Mutating a nanobody against an I36 peptidase inhibitor

The target is a peptidase inhibitor family I36 protein from Actinomycetes.

Target sequence: MTTTRKEAPRRRLGRLALVSGAALTLFAALPMSSAYADASGTFYYESATAGSQQIVDPPLHQCTLLYHATGASNQTNATARVYFDANCEREWGTLQPGQYSNNFGSKLYSVKFGS

Starting nanobody, numbered sequentially rather than by an antibody scheme: QVQLVESGGGSVQAGGSLRLSCAASGNTSSIEEMGWFRQAPGKEREGVAALTTSGIFKYYADSVKGRFTVSLDNAKNTVYLQMNSLKPEDTALYYCAASGSGVMLYSPGGEGKDYWGQGTQVTVSA

Predicted complex (target, then binder):
């Protein structure tokens, strides 16, 4: 039985090109040694609280958090499913490669790449 | 109907700059995205850069990232392509394109674009 010391969050460290709005603390994530494939390209989104955001080469088939996303442009090679909740359970819809939505009509909280 | 007219093409030596313009006229309020495509002789047409008319999202092909900048003057209904650090490989006929679909910012060959200009030639010599 391992003692329950909370480990540092494991995140794929993407390229952080631009952060605007409120100051964000950058977290260095541990490198992920993973067999999971990644999509290629960048998922751009606007955050109601943090301004313009990017997810570079996002992991396929893994639920990824969004920070109050209000709109997005999927410039990856994979379909992006975007969700009302943070656990990829209540689907808003999809953005195919090259598709965008300027305004989701709601704040969205997670995305999963791959069809 | 929307009409697109490109200008600003020409000849320049490698390393030089050009700025292309595309003025839209007609029912311009229906346009949701505008962008640039190019086609060299014997090659397929390819997307270069695009933006939503809201200005929120932009697209650049990998081959031009960091060298080209797309922008829009909504008051003039004019999209621009600033092309810096030009290479001979950038030689092509450059087309302005636009769509009112509000869904697709870019596609490889321009599938789904509603309106096209006649093109402006850019020639980059070594």
């Amino acid at each position: 039985m391992t003692t329950t010391r909370k480990e540092a969050p494991r995140r794929r460290l993407g390229r952080l090109a631009l952060v605007s709005g409120a100051a964000l603390t950058l977290f260095a994530a541990l490198p992920m040694s993973s067999a999971y494939a990644d999509a290629s390209g960048t998922f751009y989104y606007e955050s109601a609280t943090a301004g313009s955001q990017q997810i570079v080469d996002p992991p396929l088939h893994q639920c990824t958090l969004l920070y109050h996303a209000t709109g997005a442009s999927n410039q990856t090679n994979a379909t992006a499913r975007v969700y009302f909740d943070a656990n990829c359970e209540r689907e808003w819809g999809t953005l195919q490669p090259g598709q965008y939505s300027n305004n989701f009509g709601s704040k969205l909280y997670s995305v999963k790449f791959g069809s | 109907q929307v009409q697109l007219v490109e200008s600003g093409g020409g000849s320049v030596q490698a390393g030089g700059s050009l700025r292309l313009s595309c003025a839209a006229s007609g029912n311009t309020s229906s346009i949701e995205e505008m962008g640039w495509f190019r086609q060299a002789p014997g090659k397929e047409r390819e997307g270069v850069a695009a933006l939503t008319t809201s200005g929120i999202f932009k697209y650049y092909a990998d081959s031009v990232k960091g060298r080209f900048t797309v922008s829009l003057d909504n008051a003039k209904n004019t999209v621009y392509l600033q092309m810096n650090s030009l290479k001979p490989e950038d030689t092509a006929l450059y087309y302005c394109a636009a769509s009112g679909s509000g869904v697709m910012l870019y596609s490889p060959g321009g599938e789904g674009k509603d309106y096209w200009g006649q093109g402006t030639q850019v020639t980059v010599s070594a």

The structures and the effect of every mutation are computed predictions, not measurements.

Q: The binder's I56 in CDR2 rests against target E46 and N102, and its Y106 in CDR3 against target Q75 and G98. Does a mutant with I56->N and Y106->T gain or lose predicted affinity?

A: It loses a great deal, and no reliable binding pose emerges. Both mutations remove nonpolar surface, which may be the problem, but their effects cannot be separated.

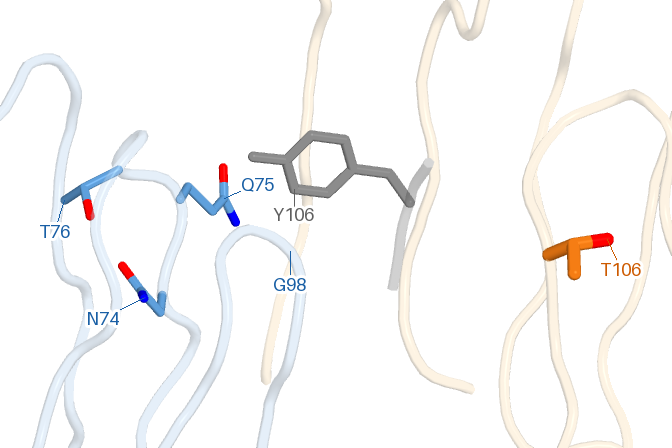
Y106->T overlaid on the earlier pose near target N74, Q75, T76 and G98, with the old side chain gray, the new one orange and target residues blue. The close-ups each come from a single predicted structure, whose polar contacts are dashed; the description keeps to bonds found in a majority of the models.

Q: In CDR3, L105 makes a backbone-to-backbone hydrogen bond with target G98 and leans on target Y100. Would L105->I tighten or loosen the modelled grip?

A: Loosen it sharply, leaving the nanobody's placement uncertain. Isoleucine is the same size as leucine but branches closer to the backbone, so shape probably matters here.

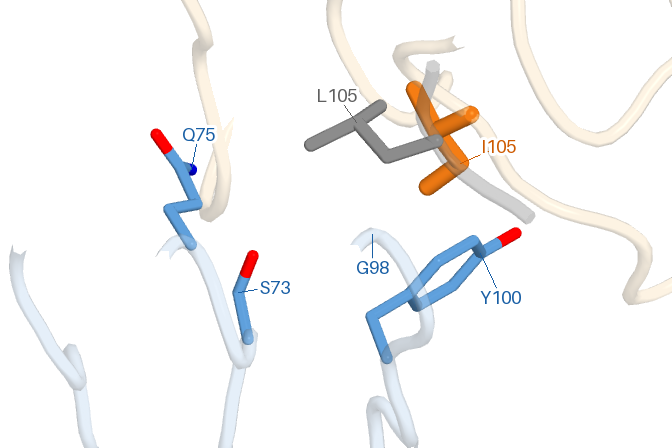
L105->I overlaid on the earlier pose, with target S73, Q75, G98 and Y100.

Q: E33 in CDR1 lies against target Y100 and hydrogen-bonds to it. Is E33->K favourable or unfavourable for predicted binding?

A: Strongly unfavourable, with no dependable pose. Lysine is longer, reverses the charge and cannot accept a hydrogen bond, so it may be a poor partner for the tyrosine.

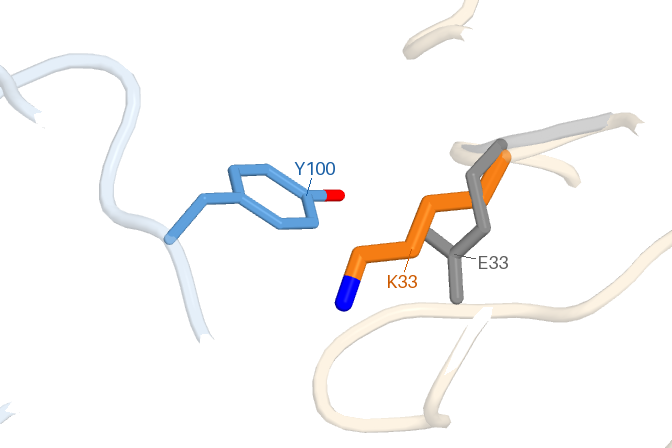
E33->K overlaid on the earlier pose, beside target Y100.

Q: F57 in CDR2 covers target Y44, E46, G71, A72, S73 and Y100, while the binder's Y106 meets target Q75 and G98. Do F57->N and Y106->S together raise or lower predicted affinity?

A: They lower it greatly, and the complex is no longer placed with confidence. Trading aromatic rings for small polar groups likely strips away packing, though this mutant cannot show which loss matters more.

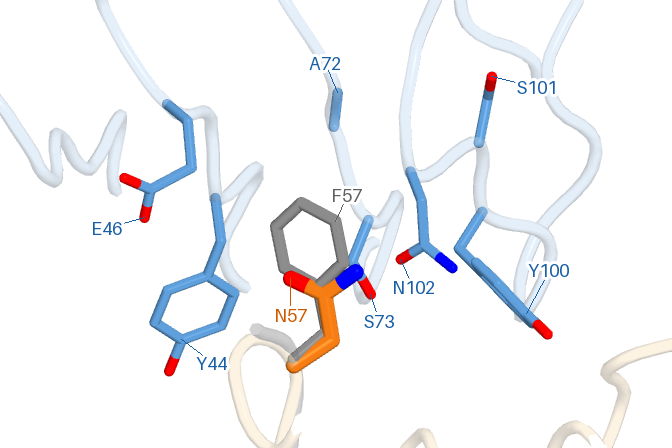
F57->N overlaid on the earlier pose, among target residues including Y44, E46, S73 and Y100.

Q: Back at the binder's E33, the hydrogen-bond partner of target Y100, would E33->Q tighten or loosen the predicted hold?

A: Loosen it, by a lot. There is no trustworthy pose to inspect. Glutamine keeps glutamate's length and can still hydrogen-bond, so simply removing the charge does not appear to help.

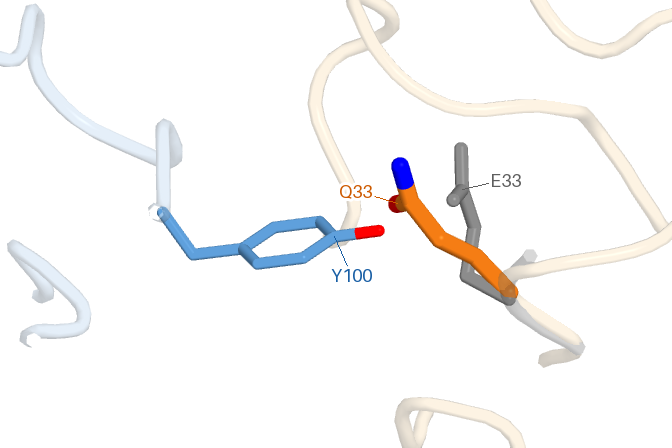
E33->Q overlaid on the earlier pose, next to target Y100.

Q: The backbone of K58 in CDR2 hydrogen-bonds to target Q75, and G102 in CDR3 just grazes target Y100. Is combining K58->R with G102->A favourable or unfavourable?

A: Very unfavourable in the prediction, which settles on no clear pose. Arginine adds bulk, and alanine restricts a backbone that glycine leaves flexible. Either could be responsible.

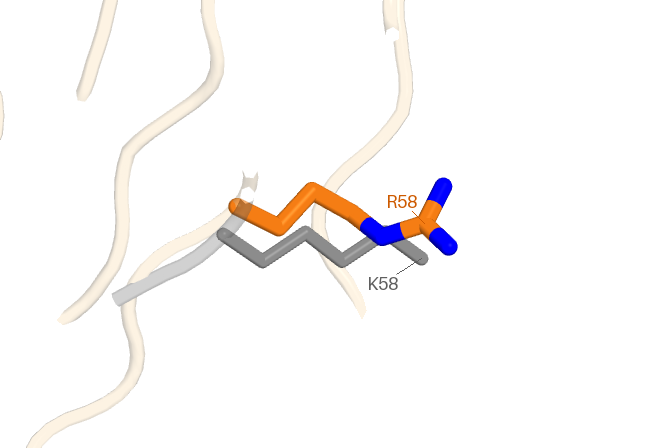
K58->R, with no target residue close enough to draw.

Q: F57->A cuts the binder's ring over target Y44, E46, G71 to S73 and Y100 down to a methyl group. Does the mutant gain or lose affinity?

A: It is predicted to lose heavily, and its docking becomes uncertain. With the mutation made alone, the likely reading is that alanine is too small to cover this broad patch.

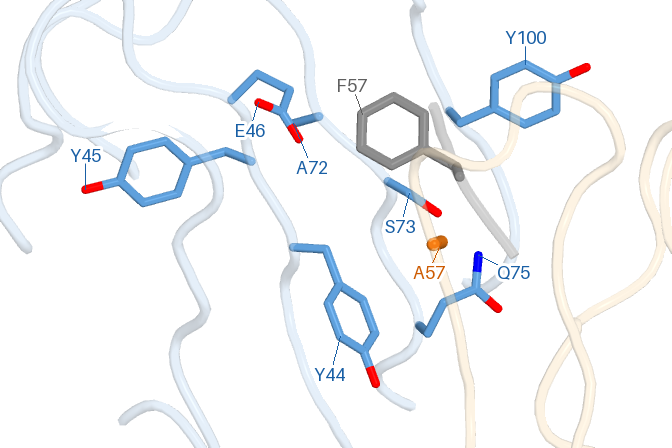
F57->A with target Y44, Y45, E46, A72, S73, Q75 and Y100.

Q: E33->A removes the binder's carboxylate beside target Y100. Would that tighten or loosen the modelled grip?

A: Loosen it, though less severely than lysine or glutamine. The pose is again unreliable. Alanine gives up the side-chain hydrogen bond, but its small size may be easier to accommodate than those longer replacements.

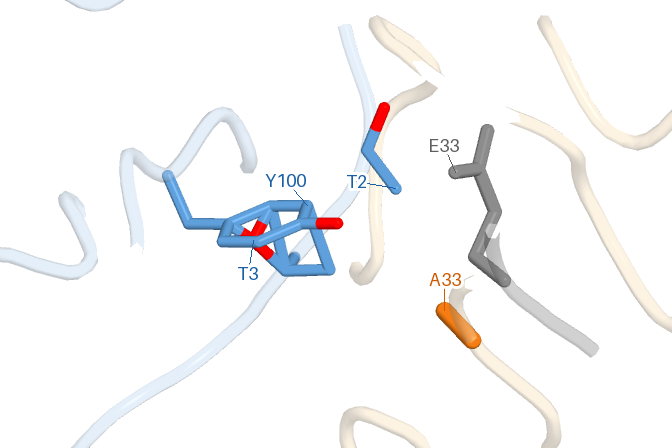
E33->A with target T2, T3 and Y100.

Q: F57->L keeps a hydrophobic binder side chain at the patch around target Y44 and Y100. Is it favourable or unfavourable for binding?

A: The prediction is strongly unfavourable, with no convincing arrangement of the two proteins. Hydrophobicity alone seems insufficient. A flat ring may suit the target's tyrosines in a way that branched leucine cannot.

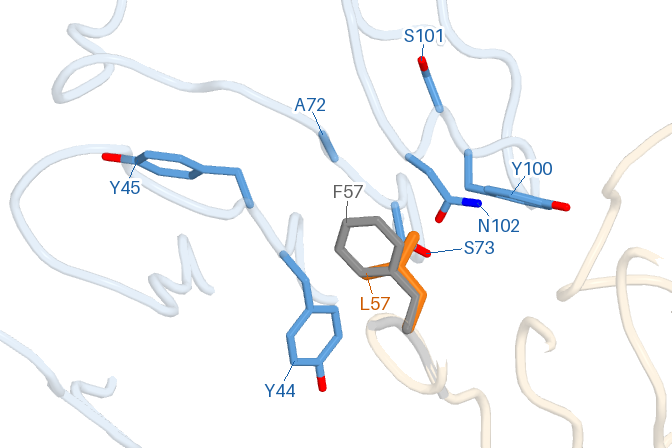
F57->L overlaid on the earlier pose, among target residues including Y44, A72, S73 and Y100.

Q: The best design so far is still the starting nanobody, with E33 touching and hydrogen-bonding to target Y100. Does E33->N gain or lose predicted affinity?

A: It gains a great deal and becomes the best design so far. N33 keeps the hydrogen bond without pressing against target Y100, and the backbone of the binder's G102 now bonds to that tyrosine too. Since glutamine and alanine both fare poorly, the benefit probably comes from being both short and polar.

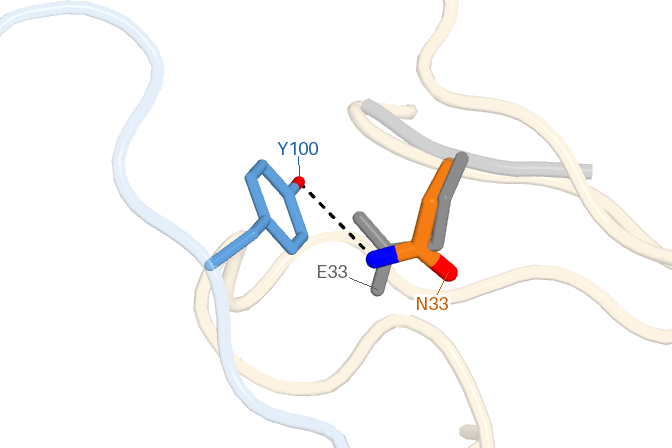
E33->N beside target Y100.

Q: With N33 carried forward, S54 in CDR2 only brushes target N102. Would S54->K tighten or loosen the predicted grip?

A: Neither, likely, so serine stays. The lysine lies against target N102, while the hydrogen bond from binder G102 to target Y100 disappears. These changes may offset each other, or both may be minor.

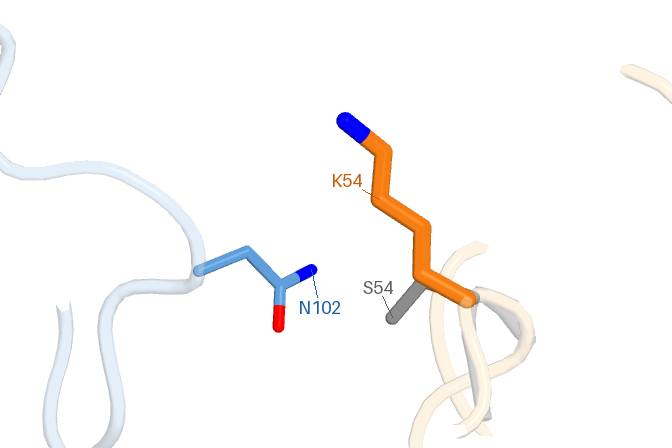
S54->K beside target N102.

Q: The binder's I56 contacts target E46 and N102, and its V103 in CDR3 pairs backbone to backbone with target Y100. Are I56->L and V103->T together favourable or unfavourable?

A: Favourable for predicted binding, and both join N33 in the best design so far. L56 keeps the same neighbours. T103 retains the backbone pairing and adds a hydrogen bond to target Q99, although binder G102 loses its bond to target Y100. Threonine offers a hydroxyl on a valine-like shape, which plausibly suits the glutamine, but neither mutation can take the credit alone.

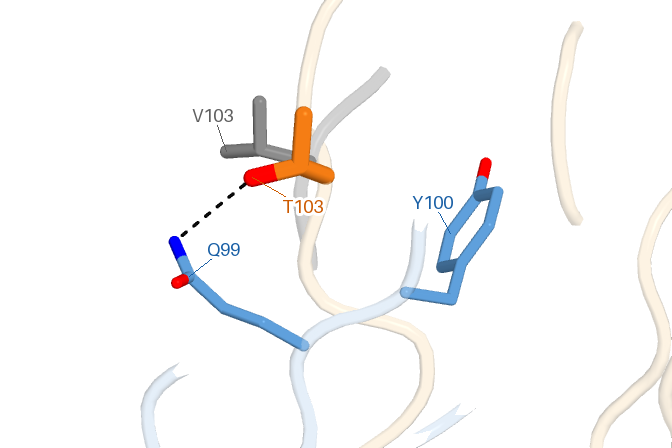
V103->T with target Q99 and Y100.

Q: M104 in CDR3 lies across target G98 and Q99. Does M104->K gain or lose affinity compared with the best design so far?

A: It loses predicted affinity. K104 touches the same residues, so the contacts do not explain the drop. One possibility is the cost of partly shielding a charge from water where methionine had none.

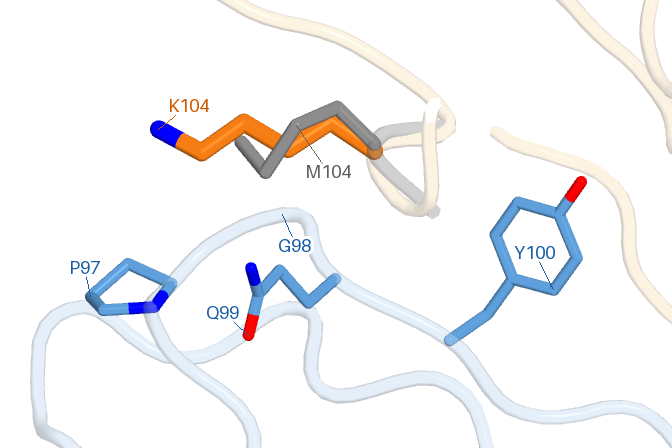
M104->K with target P97, G98, Q99 and Y100.

Q: The binder's G102 makes only glancing contact with target Y100. Would G102->K tighten or loosen the modelled hold?

A: Loosen it greatly. K102 merely skims target Y100 and S101. The binder's own S101 gains a backbone hydrogen bond to target Y100, but the bonds from N33 to target Y100 and from T103 to target Q99 are lost. A long side chain here probably shifts the loop and disturbs its neighbours.

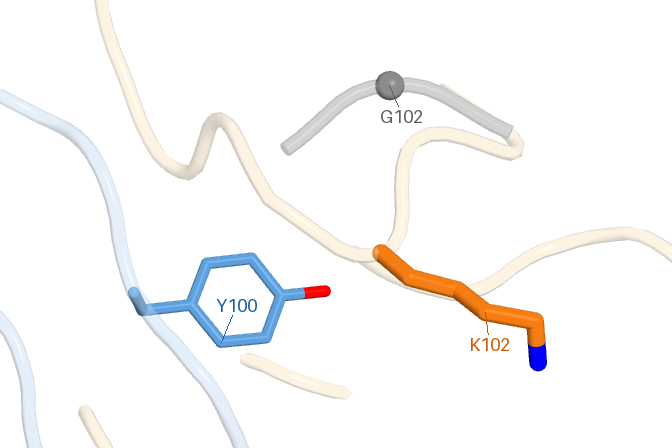
G102->K beside target Y100, with the earlier binder overlaid on the new pose.

Q: M104->F puts a ring where the binder's methionine meets target G98 and Q99. Is it favourable or unfavourable for predicted binding?

A: Favourable, and F104 is carried into the best design so far. It keeps those contacts and also reaches target Q96, while binder F57 loses touch with target G71. A broad, uncharged ring probably covers this stretch of the target better than methionine or lysine.

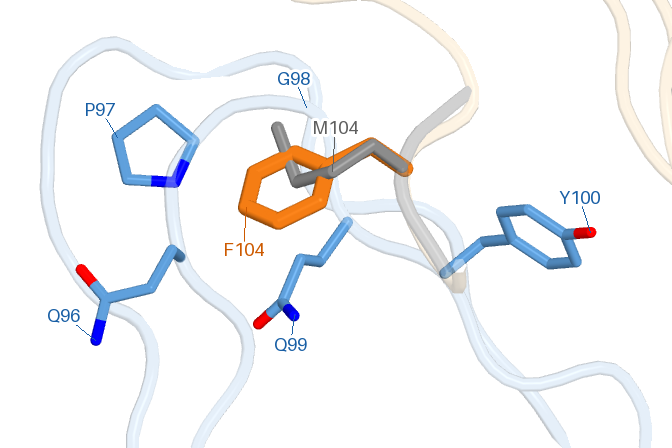
M104->F with target Q96, P97, G98, Q99 and Y100.

Q: In this updated binder, F57 sits against target Y44, E46, A72, S73 and Y100. Does F57->L gain or lose affinity in this setting?

A: Predicted affinity falls steeply, and once more no reliable pose results. The gains elsewhere apparently do not reduce the need for the ring.

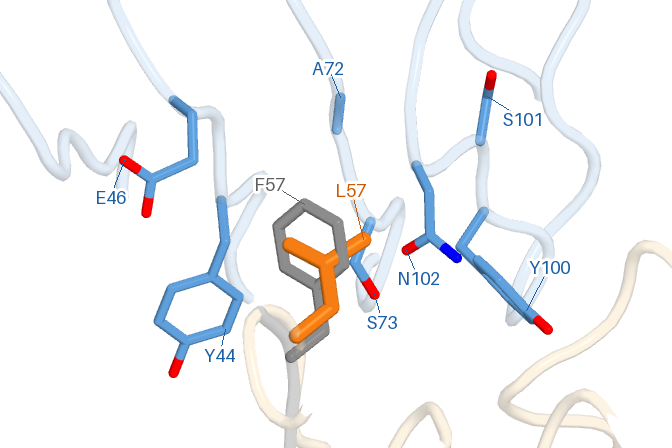
F57->L with target Y44, E46, A72, S73, Y100, S101 and N102.

Q: The binder's L105 still bonds through its backbone to target G98 and nestles against target Y100. Would L105->W tighten or loosen the expected grip?

A: Loosen it drastically, leaving the binding mode in doubt. Tryptophan may be too bulky. Taken with the isoleucine result, this suggests a space that fits leucine's size and branching closely.

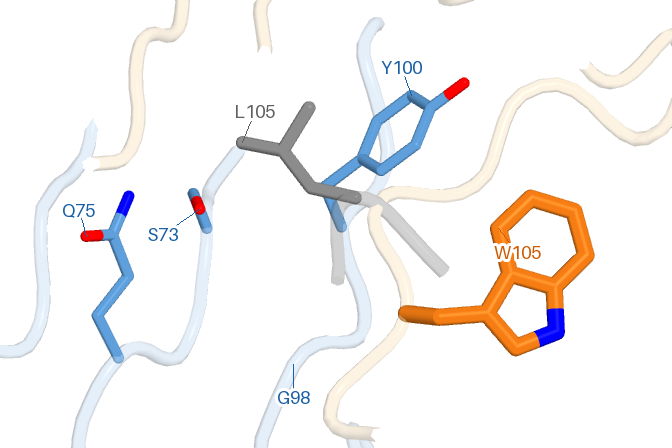
L105->W overlaid on the earlier pose, with target S73, Q75, G98 and Y100.

The best design overall carries E33->N, I56->L, V103->T and M104->F. It is predicted to bind far better than the starting nanobody, and its interface is modelled with confidence.

Final sequence: QVQLVESGGGSVQAGGSLRLSCAASGNTSSIENMGWFRQAPGKEREGVAALTTSGLFKYYADSVKGRFTVSLDNAKNTVYLQMNSLKPEDTALYYCAASGSGTFLYSPGGEGKDYWGQGTQVTVSA

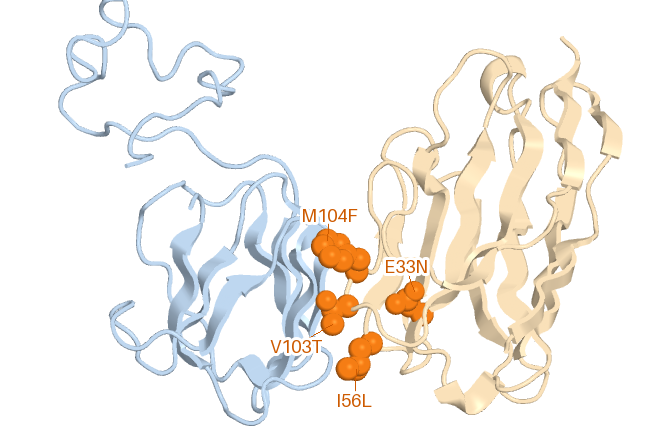
The whole final complex, with the target pale blue, the binder pale orange and side chains that differ from the start as orange spheres.

So what does this target want? The predictions favour a binder that surrounds target Y100. On the binder, that means a short polar asparagine at 33 to hydrogen-bond with it, and phenylalanine at 57 and leucine at 105 to fit against it, alongside T52. F57 also spans the neighbouring patch of target Y44, E46, A72 and S73.

Along target Q96 to Y100, the favoured CDR3 makes backbone hydrogen bonds from positions 103 and 105, with an uncharged aromatic side chain at 104 between them. Threonine at 103, bonding to target Q99, and leucine at 56, against target E46 and N102, are supported only as a pair. The binder's K58, Y59 and Y106 gather around target Q75, but none is tested alone. Position 54, beside target N102, accepts either serine or lysine.

The predictions argue against removing the binder's ring at 57, even for leucine, and against isoleucine or tryptophan at 105. They also disfavour lysine, glutamine or alanine at 33, and lysine at 104. Glycine is the safest choice at 102, where it makes little contact itself but probably lets the surrounding residues make theirs.